Antibody Fv variants against Pseudomonas Rhs2d

Target, Rhs2d from Pseudomonas: MSKYYTSQFVWKNIDEKRAVRYLCFFDLSSKKYAVQNAEFFYLPINSQRLLEADVNGIELFIDTSPLERCDWFDDLLEAVEDHDLIF

Starting Fv: VH: QVQLVQSGAEVKKPGASVKVSCKASGYGFSNLAINWMRQAPGQGLEWMGWINPLNGDKTYADKFQGRVTFTLDTSISTAYMELSRLRSDDTAVYYCARKDKENKAAGFIYWGQGTLVTVSS VL: DVVMTQSPLSLPVTLGQPASISCRSSQSVVKSTGKSLLHWYLQKPGQSPQLLIYLASNRFSGVPDRFSGSGSGTDFTLKISRVEAEDVGVYYCMQSPHFLHTFGQGTKLEIK

A model of the two together, with the target as the first chain:
Amino acid sequence: MSKYYTSQFVWKNIDEKRAVRYLCFFDLSSKKYAVQNAEFFYLPINSQRLLEADVNGIELFIDTSPLERCDWFDDLLEAVEDHDLIF
Amino acid sequence: QVQLVQSGAEVKKPGASVKVSCKASGYGFSNLAINWMRQAPGQGLEWMGWINPLNGDKTYADKFQGRVTFTLDTSISTAYMELSRLRSDDTAVYYCARKDKENKAAGFIYWGQGTLVTVSS
Amino acid sequence: DVVMTQSPLSLPVTLGQPASISCRSSQSVVKSTGKSLLHWYLQKPGQSPQLLIYLASNRFSGVPDRFSGSGSGTDFTLKISRVEAEDVGVYYCMQSPHFLHTFGQGTKLEIK
């Protein structure tokens, strides 16, 4: 099984002052998508908040394999919409 | 199996703050958000927002933005809702609720017993 | 800004008779997967709300089969085929598709 992933951010506006950013993975072997974590941003944004969000995503990736932690889907939008259900 | 147990009733004066606790027992915290609702006497349910135990992210309903704060104490599996600058129309029963990990699409399966907050002079 | 509108707001019913509650959302609650993230709760007197119907039409575990849900998109209906005394309380619909949840105003079911 491949241990390589490509990653991308998916963004969604919540309202005129708030947005959510999803860190998504694509497993190069299984050809499936997952969302690892979502980070929420509120205006005004500063560099500290952005640094915290990136650190959280990196720490999650290193701590536990995305294959074991995440739910995997054939479709990226399906993965994002499933992740929204935790809220 | 999962139980949400809330703190007891509170009586407050206008201008004060109140902090309601919601302890998750049986299973403890998960990566599922703790949602807060309230219900004024004789009125309907009103969603206030949520906090994610995984990373502390939170979202507040617009009506409560600036007056409500959600916090966590993960060592005792407890979420808190603090509402400041209380007014008499904040008198309500406050609820915490959560989804189930195995059936996230099913809405809120687990509800706390409710906490009556009375704001009067 | 999804607004959920229930009707009627007050529903007196004779025991053994059917009851019907309508819920309309101002926007579609259908996700790209085709699912309507619309749920029904019952709040019995003095109790916390409890889940009855999820995803518009699925009965939650332990809910009697006299309860049924239907609809999609913006228009949803909860039906009780034969009302029993234990069905008294306030019924709420709730949308959940975008983590900014919204309840309807509630429908108070009473036995007349």

Numbering is sequential along each chain, and binder residues are always marked heavy or light. All structures here are computed, and every statement about binding is a prediction from a modelled interface, not a measurement.

The site includes a stretch of strands bearing target I14, V20, F40 and Y42, and an acidic helix bearing target E78, E81, D82 and D84, which runs into the hydrophobic L85, I86 and F87 at the end of the sequence. In the starting model, heavy CDR-H2 lies along target F40 and Y42, light CDR-L1 and heavy CDR-H3 meet the helix, and several loops surround target F87. Each trial is compared with the parent sequence, meaning the best design up to that point.

Trial 1. The mutations are heavy D57W and light K31R. Heavy D57 forms a salt bridge with target R49 and rests on F40, hydrogen bonding to its backbone, close to the like-charged E39. Light K31 lies against target E81 and pairs with D84. Against the parent sequence, predicted binding is a tie. The tryptophan trades the polar bonds for packing against target F40 and R49, while the arginine bridges to both E81 and D84. A loss at one position could be masking a gain at the other. Neither mutation is kept.

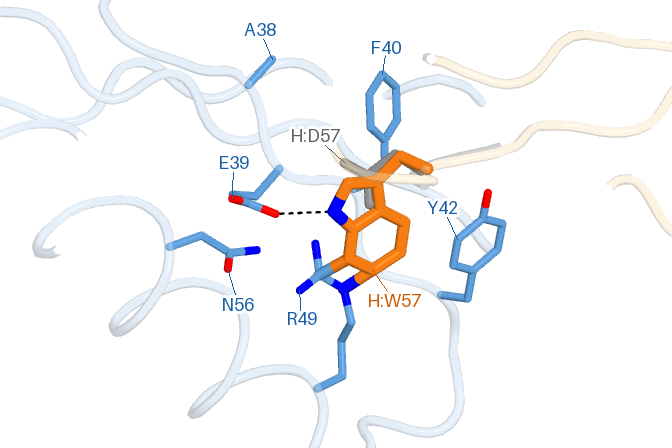
Heavy D57W near target E39, F40, Y42 and R49, with the old side chain gray, the new one orange and target residues blue. These views use one predicted model apiece and draw its polar contacts as dashes; only those that persist from model to model count as bonds in the text.

Trial 2. Heavy A105I and heavy F108I alter CDR-H3 residues that only graze target L85 and F87, respectively. Together they leave the binder's computed affinity about where it was. Neither isoleucine holds a steady contact, so these positions appear to offer little direct grip. Elsewhere, heavy N55 gains a hydrogen bond to the backbone of target A38, without evident benefit. The parent sequence stands.

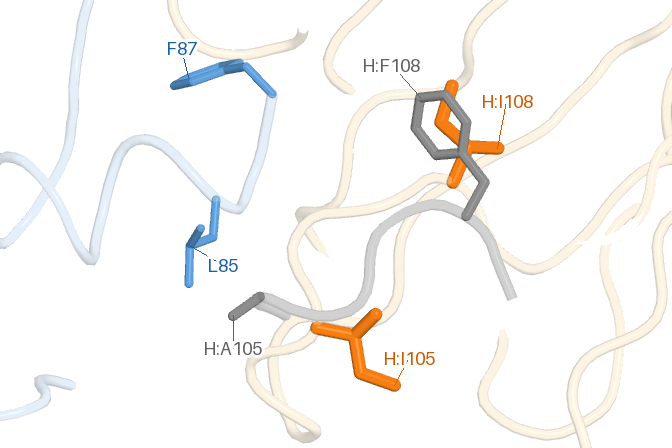
Heavy A105I and heavy F108I with target L85 and F87.

Trial 3. Light T33R replaces a CDR-L1 threonine that brushes target E78 and E81. In the model, it makes the binder no more or less sticky toward the target. The arginine reaches target E78 and forms a salt bridge, but the cost of desolvating and ordering a long side chain may cancel that gain. Light T33 stays.

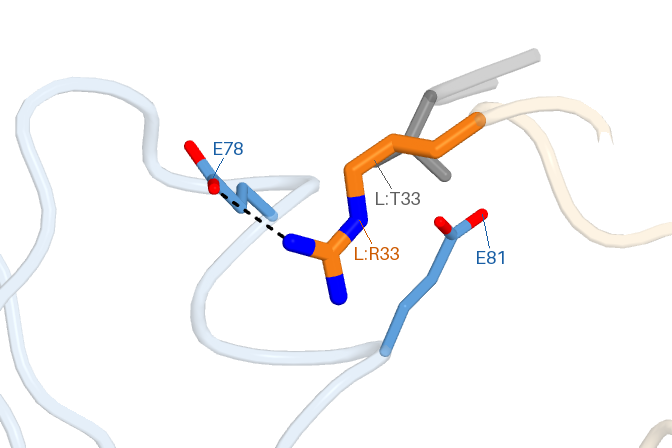
Light T33R with target E78 and E81.

Trial 4. Heavy F108P is combined with light F99R. Heavy F108 has only a glancing contact with target F87, while light F99, in CDR-L3, nestles among target K12, I14, V20, F40, D84 and F87. With both installed, the Fv is predicted to be a far inferior binder. The model cannot place it reliably, so there are no new contacts to interpret. A charge in a largely hydrophobic pocket, a proline that distorts CDR-H3, or both could be responsible. The pair is dropped.

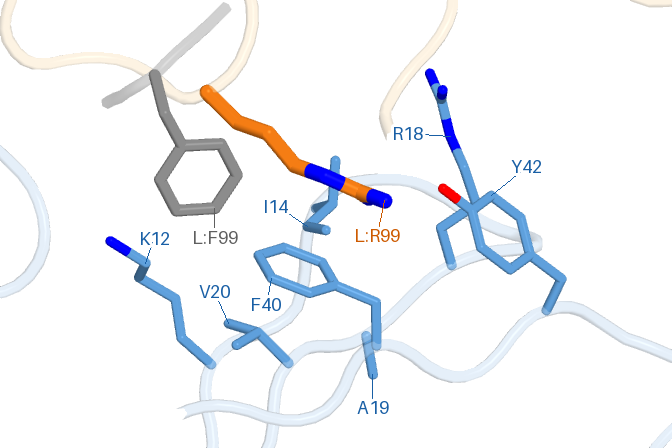
Light F99R, laid onto the parent sequence's pose, with target K12, I14, R18, V20 and F40.

Trial 5. Light F99K alone replaces the same ring between target I14, V20, F40 and F87. Predicted affinity goes down sharply, again with no dependable bound arrangement. A mutation at this position is therefore enough to upset the modelled interface with heavy F108 intact. Lysine, like arginine, probably fills the pocket poorly and buries a positive charge near target K12. Light F99 is retained.

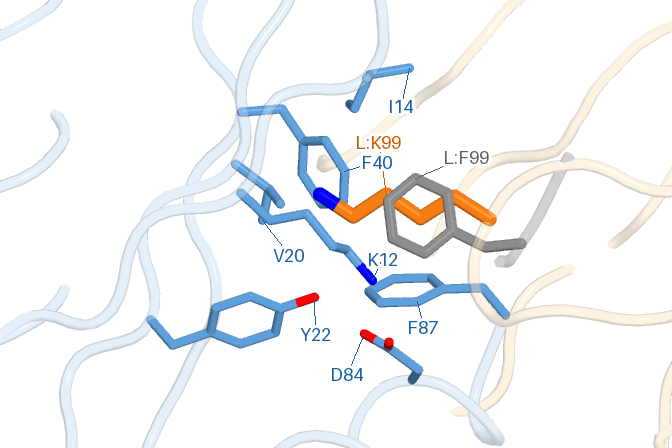
Light F99K, laid onto the parent sequence's pose, with target K12, I14, V20, F40, D84 and F87.

Trial 6. Light S32Q lengthens a CDR-L1 residue that touches target L77 and hydrogen bonds to E81 through both backbone and side chain. In predicted binding, the advantage goes to the variant over the parent sequence. Glutamine keeps the packing and the backbone bond but gives up the side-chain bond. Its neighbour, light T33, now also touches target L77 and bonds to E81 through its backbone, and heavy N55 bonds to the backbone of target A38. The likely benefit is a closer seating of CDR-L1 on the helix. Light S32Q joins the parent sequence.

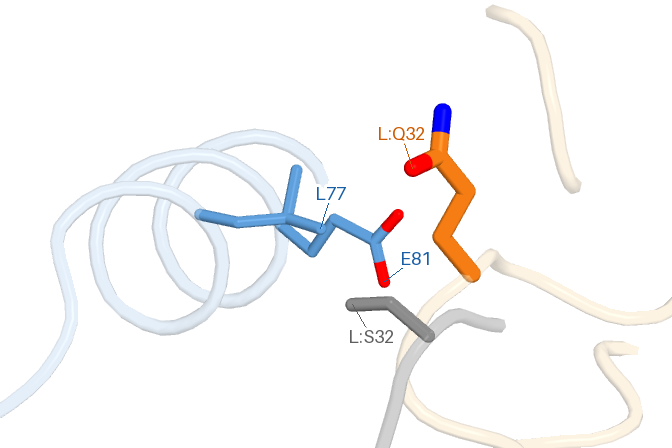
Light S32Q with target L77 and E81.

Trial 7. The mutations are heavy K58T and heavy K101P. Heavy K58, in CDR-H2, hydrogen bonds to target Y42 through its backbone, and heavy K101, in CDR-H3, has no stable target contact. The double change increases the binder's predicted affinity. The contacts do not explain this, since threonine keeps the same backbone bond and proline gains no steady partner. Proline might stiffen CDR-H3 in a useful shape, but neither mutation can be credited alone. Both are carried forward.

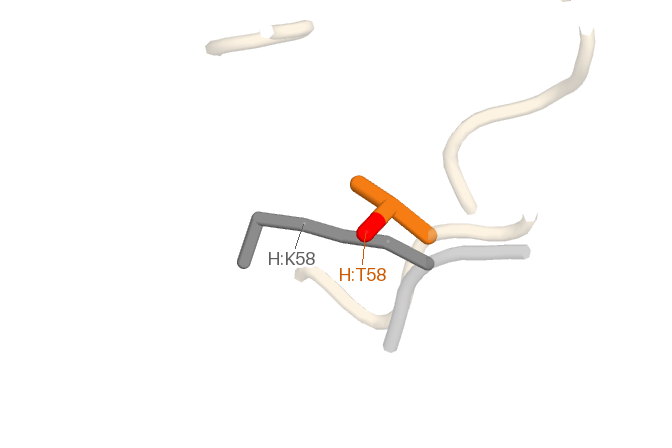
Heavy K58T, with no target residue close enough to be drawn.

Trial 8. Heavy N52L is paired with light K31N. Heavy N52, in CDR-H2, rests against target F87, and light K31 touches target E81 and pairs with D84, near the like-charged K12. The modelled binder comes out about as sticky as before. Leucine contacts target I86 as well as F87, while asparagine hydrogen bonds to target E81 and loses the salt bridge. Added packing and relief of repulsion may balance that loss. Neither mutation is adopted.

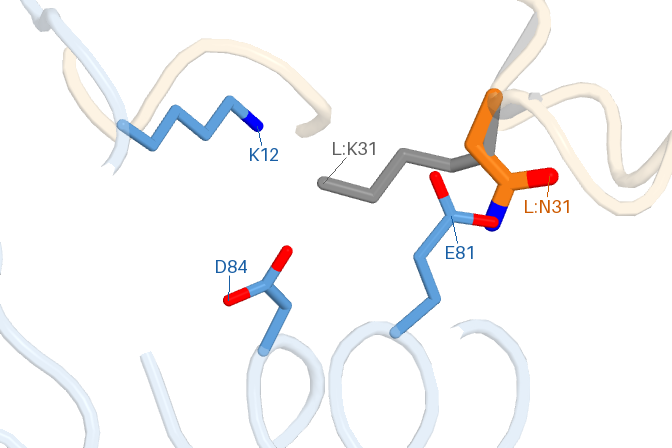
Light K31N with target K12, E81 and D84.

Trial 9. Heavy W50M replaces the CDR-H2 tryptophan lying against target F40 and F87. With methionine installed, the Fv is expected to be a roughly equivalent binder. Methionine reaches both phenylalanines, which suggests that a sizeable hydrophobic side chain suffices here even without an aromatic ring. The parent sequence keeps heavy W50.

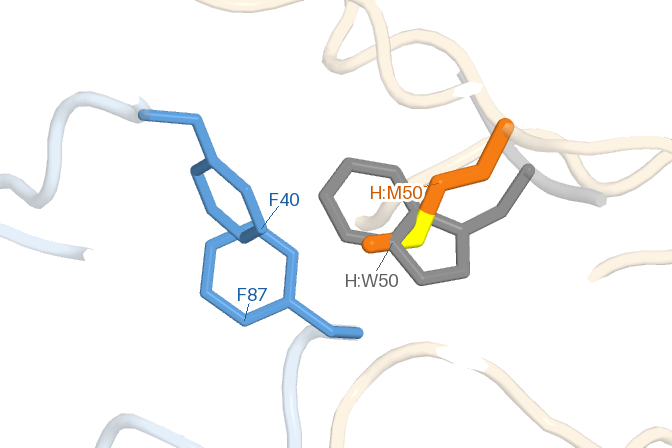
Heavy W50M with target F40 and F87.

Trial 10. Heavy K99F changes a CDR-H3 lysine that hydrogen bonds to the backbone of target L85. Predicted affinity falls steeply, and the model finds no trustworthy placement for the variant. Backbone carbonyls at the end of a helix are good partners for a lysine amine. Phenylalanine cannot donate that bond, and its ring may also crowd the site. The mutation is discarded.

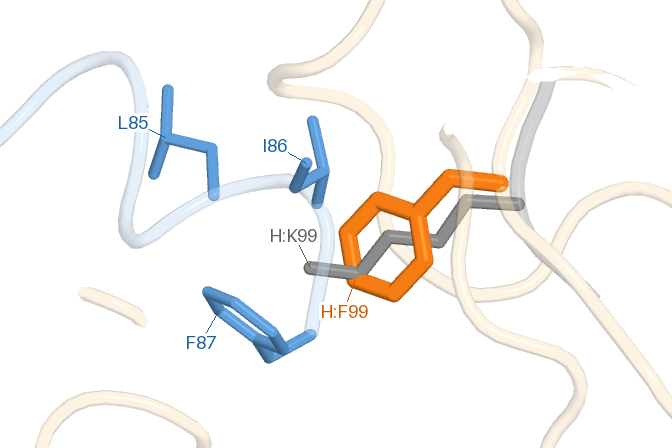
Heavy K99F with target L85, I86 and F87.

Trial 11. Heavy D57Y replaces the aspartate that pairs with target R49 and bonds to the F40 backbone beside E39. Compared for predicted binding, the parent sequence has the advantage. Tyrosine hydrogen bonds to target E39, R49 and N56, but the salt bridge and backbone bond are gone. Heavy L54 also loses touch with target L60, and heavy N55 loses its bonds to target A38 and E39. The ring probably displaces CDR-H2. Tryptophan may have carried a similar cost in trial 1, offset by light K31R, though that is untested. Heavy D57 stays.

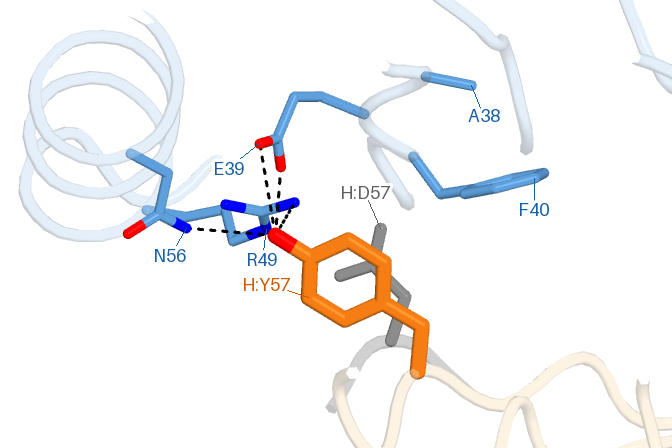
Heavy D57Y with target A38, E39, F40, R49 and N56.

Trial 12. Heavy N55V and heavy T59I both fall in CDR-H2. Heavy N55 hydrogen bonds to target E39 and the A38 backbone, and heavy T59 to target Y42. Together the changes raise the binder's computed affinity. Those hydrogen bonds give way to packing: valine meets target N56, isoleucine meets target F40, and heavy L54 gains contact with target N37. Covering this surface with nonpolar side chains may be worth more than polar bonds that compete with water, although each mutation's share is unknown. Both enter the parent sequence.

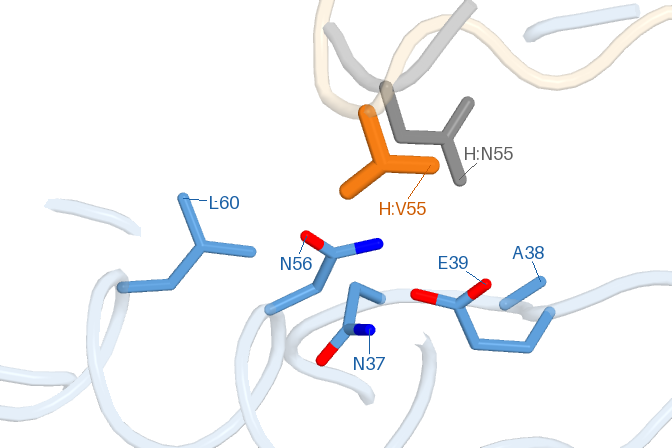
Heavy N55V with target N37, A38, E39, N56 and L60.

Trial 13. Light K31T shortens the lysine that lies across target E81 and D84 and forms a salt bridge with the latter. The binder is predicted to be neither more nor less sticky. Threonine touches and hydrogen bonds to target E81, much as asparagine does in trial 8, while heavy L54 slips off target N37. The salt bridge seems replaceable by another polar contact on this helix. The parent sequence is unchanged.

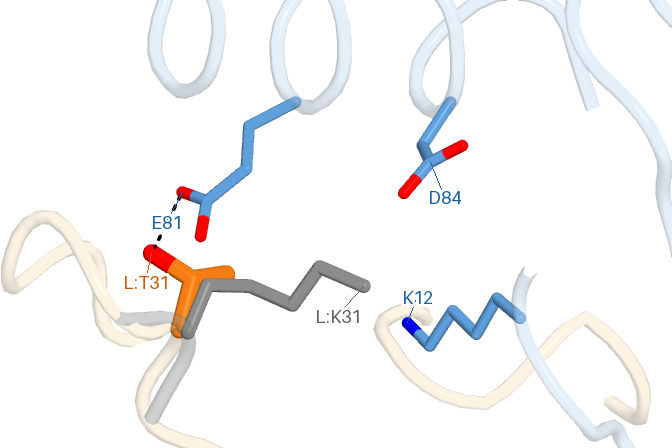
Light K31T with target K12, E81 and D84.

Trial 14. Heavy K104N replaces a CDR-H3 lysine that bridges target D71 and D82 and leans on L85. With asparagine installed, the Fv is predicted to be a much poorer binder. Contact with target L85 survives, but the salt bridges disappear. Heavy L54 also leaves target N37, yet that carries no clear penalty in trial 13. The likelier cause is the loss of a long, positive side chain between the acidic residues. Heavy K104 is retained.

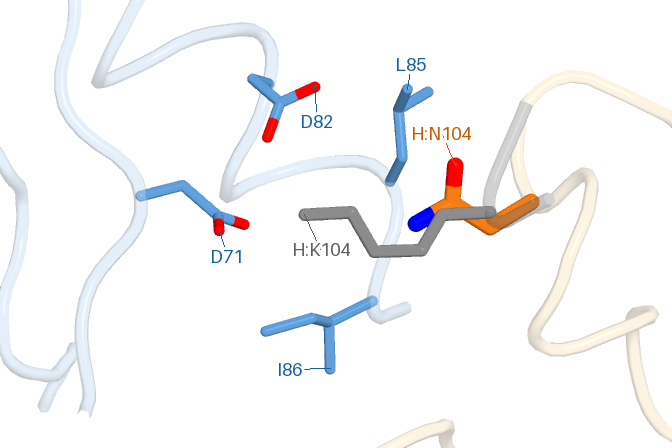
Heavy K104N with target D71, D82, L85 and I86.

Trial 15. Heavy A33P alters a CDR-H1 alanine that touches target F87 and shares a backbone-to-backbone hydrogen bond with I86. Predicted affinity stays about the same. Proline, lacking an amide hydrogen, loses that bond but fits against target I86 and F87. Heavy N35 and heavy N52 release target F87, while heavy K99 gains a bond to its backbone. Heavy K104 and heavy V55 add packing, and heavy L54 loses some. These exchanges appear to cancel, and the mutation is not kept.

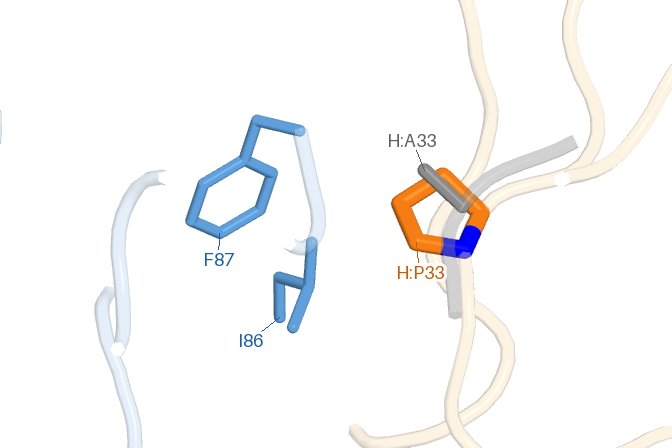
Heavy A33P with target I86 and F87.

Trial 16. Heavy I59K comes with heavy A105E. Heavy I59 sits against target F40, and heavy A105 skims target L85. In predicted binding, the parent sequence wins by a wide margin. The glutamate rests on target L85, while the lysine leaves F40 and lands near the like-charged target R18. Heavy D57 loses its bonds to target F40 and R49, and heavy T58 its bond to target Y42. This suggests that the lysine unsettles CDR-H2, but a new negative charge near the acidic helix could also contribute. Both mutations are dropped.

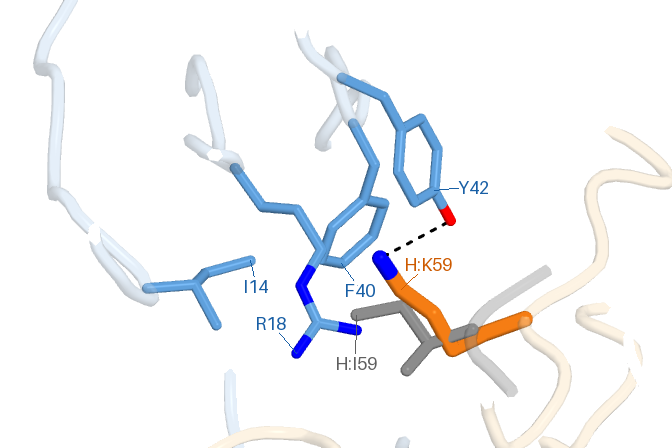
Heavy I59K with target I14, R18, F40 and Y42.

The best design is the variant from trial 12, carrying light S32Q and heavy N55V, K58T, T59I and K101P. It is predicted to bind far better than the start, with moderate confidence in the modelled interface.

Final Fv: VH: QVQLVQSGAEVKKPGASVKVSCKASGYGFSNLAINWMRQAPGQGLEWMGWINPLVGDTIYADKFQGRVTFTLDTSISTAYMELSRLRSDDTAVYYCARKDPENKAAGFIYWGQGTLVTVSS VL: DVVMTQSPLSLPVTLGQPASISCRSSQSVVKQTGKSLLHWYLQKPGQSPQLLIYLASNRFSGVPDRFSGSGSGTDFTLKISRVEAEDVGVYYCMQSPHFLHTFGQGTKLEIK

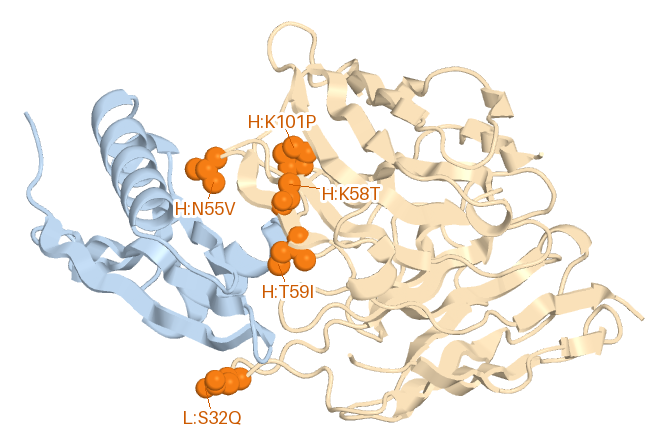
The whole final complex, with the target pale blue, the binder pale orange and side chains that differ from the start as orange spheres.

The predictions favor a binder anchored by a hydrophobic ring at light 99, among target I14, V20, F40 and F87, and by lysines at heavy 99 and heavy 104, the first bonding to the backbone of target L85 and the second pairing with target D71 and D82. In CDR-H2 they prefer aspartate to tyrosine at heavy 57, facing target R49, and accept either tryptophan or methionine at heavy 50. They favor valine at heavy 55 with isoleucine at heavy 59, and threonine at heavy 58 with proline at heavy 101, each supported only as a pair. Along the acidic helix, glutamine is preferred to serine at light 32, light 31 tolerates several polar side chains, and an added salt bridge from light 33 brings no clear gain.

The changes to avoid, on these predictions, are a positive charge in the light 99 pocket, an aromatic ring at heavy 99, a short neutral side chain at heavy 104, and lysine at heavy 59 combined with glutamate at heavy 105.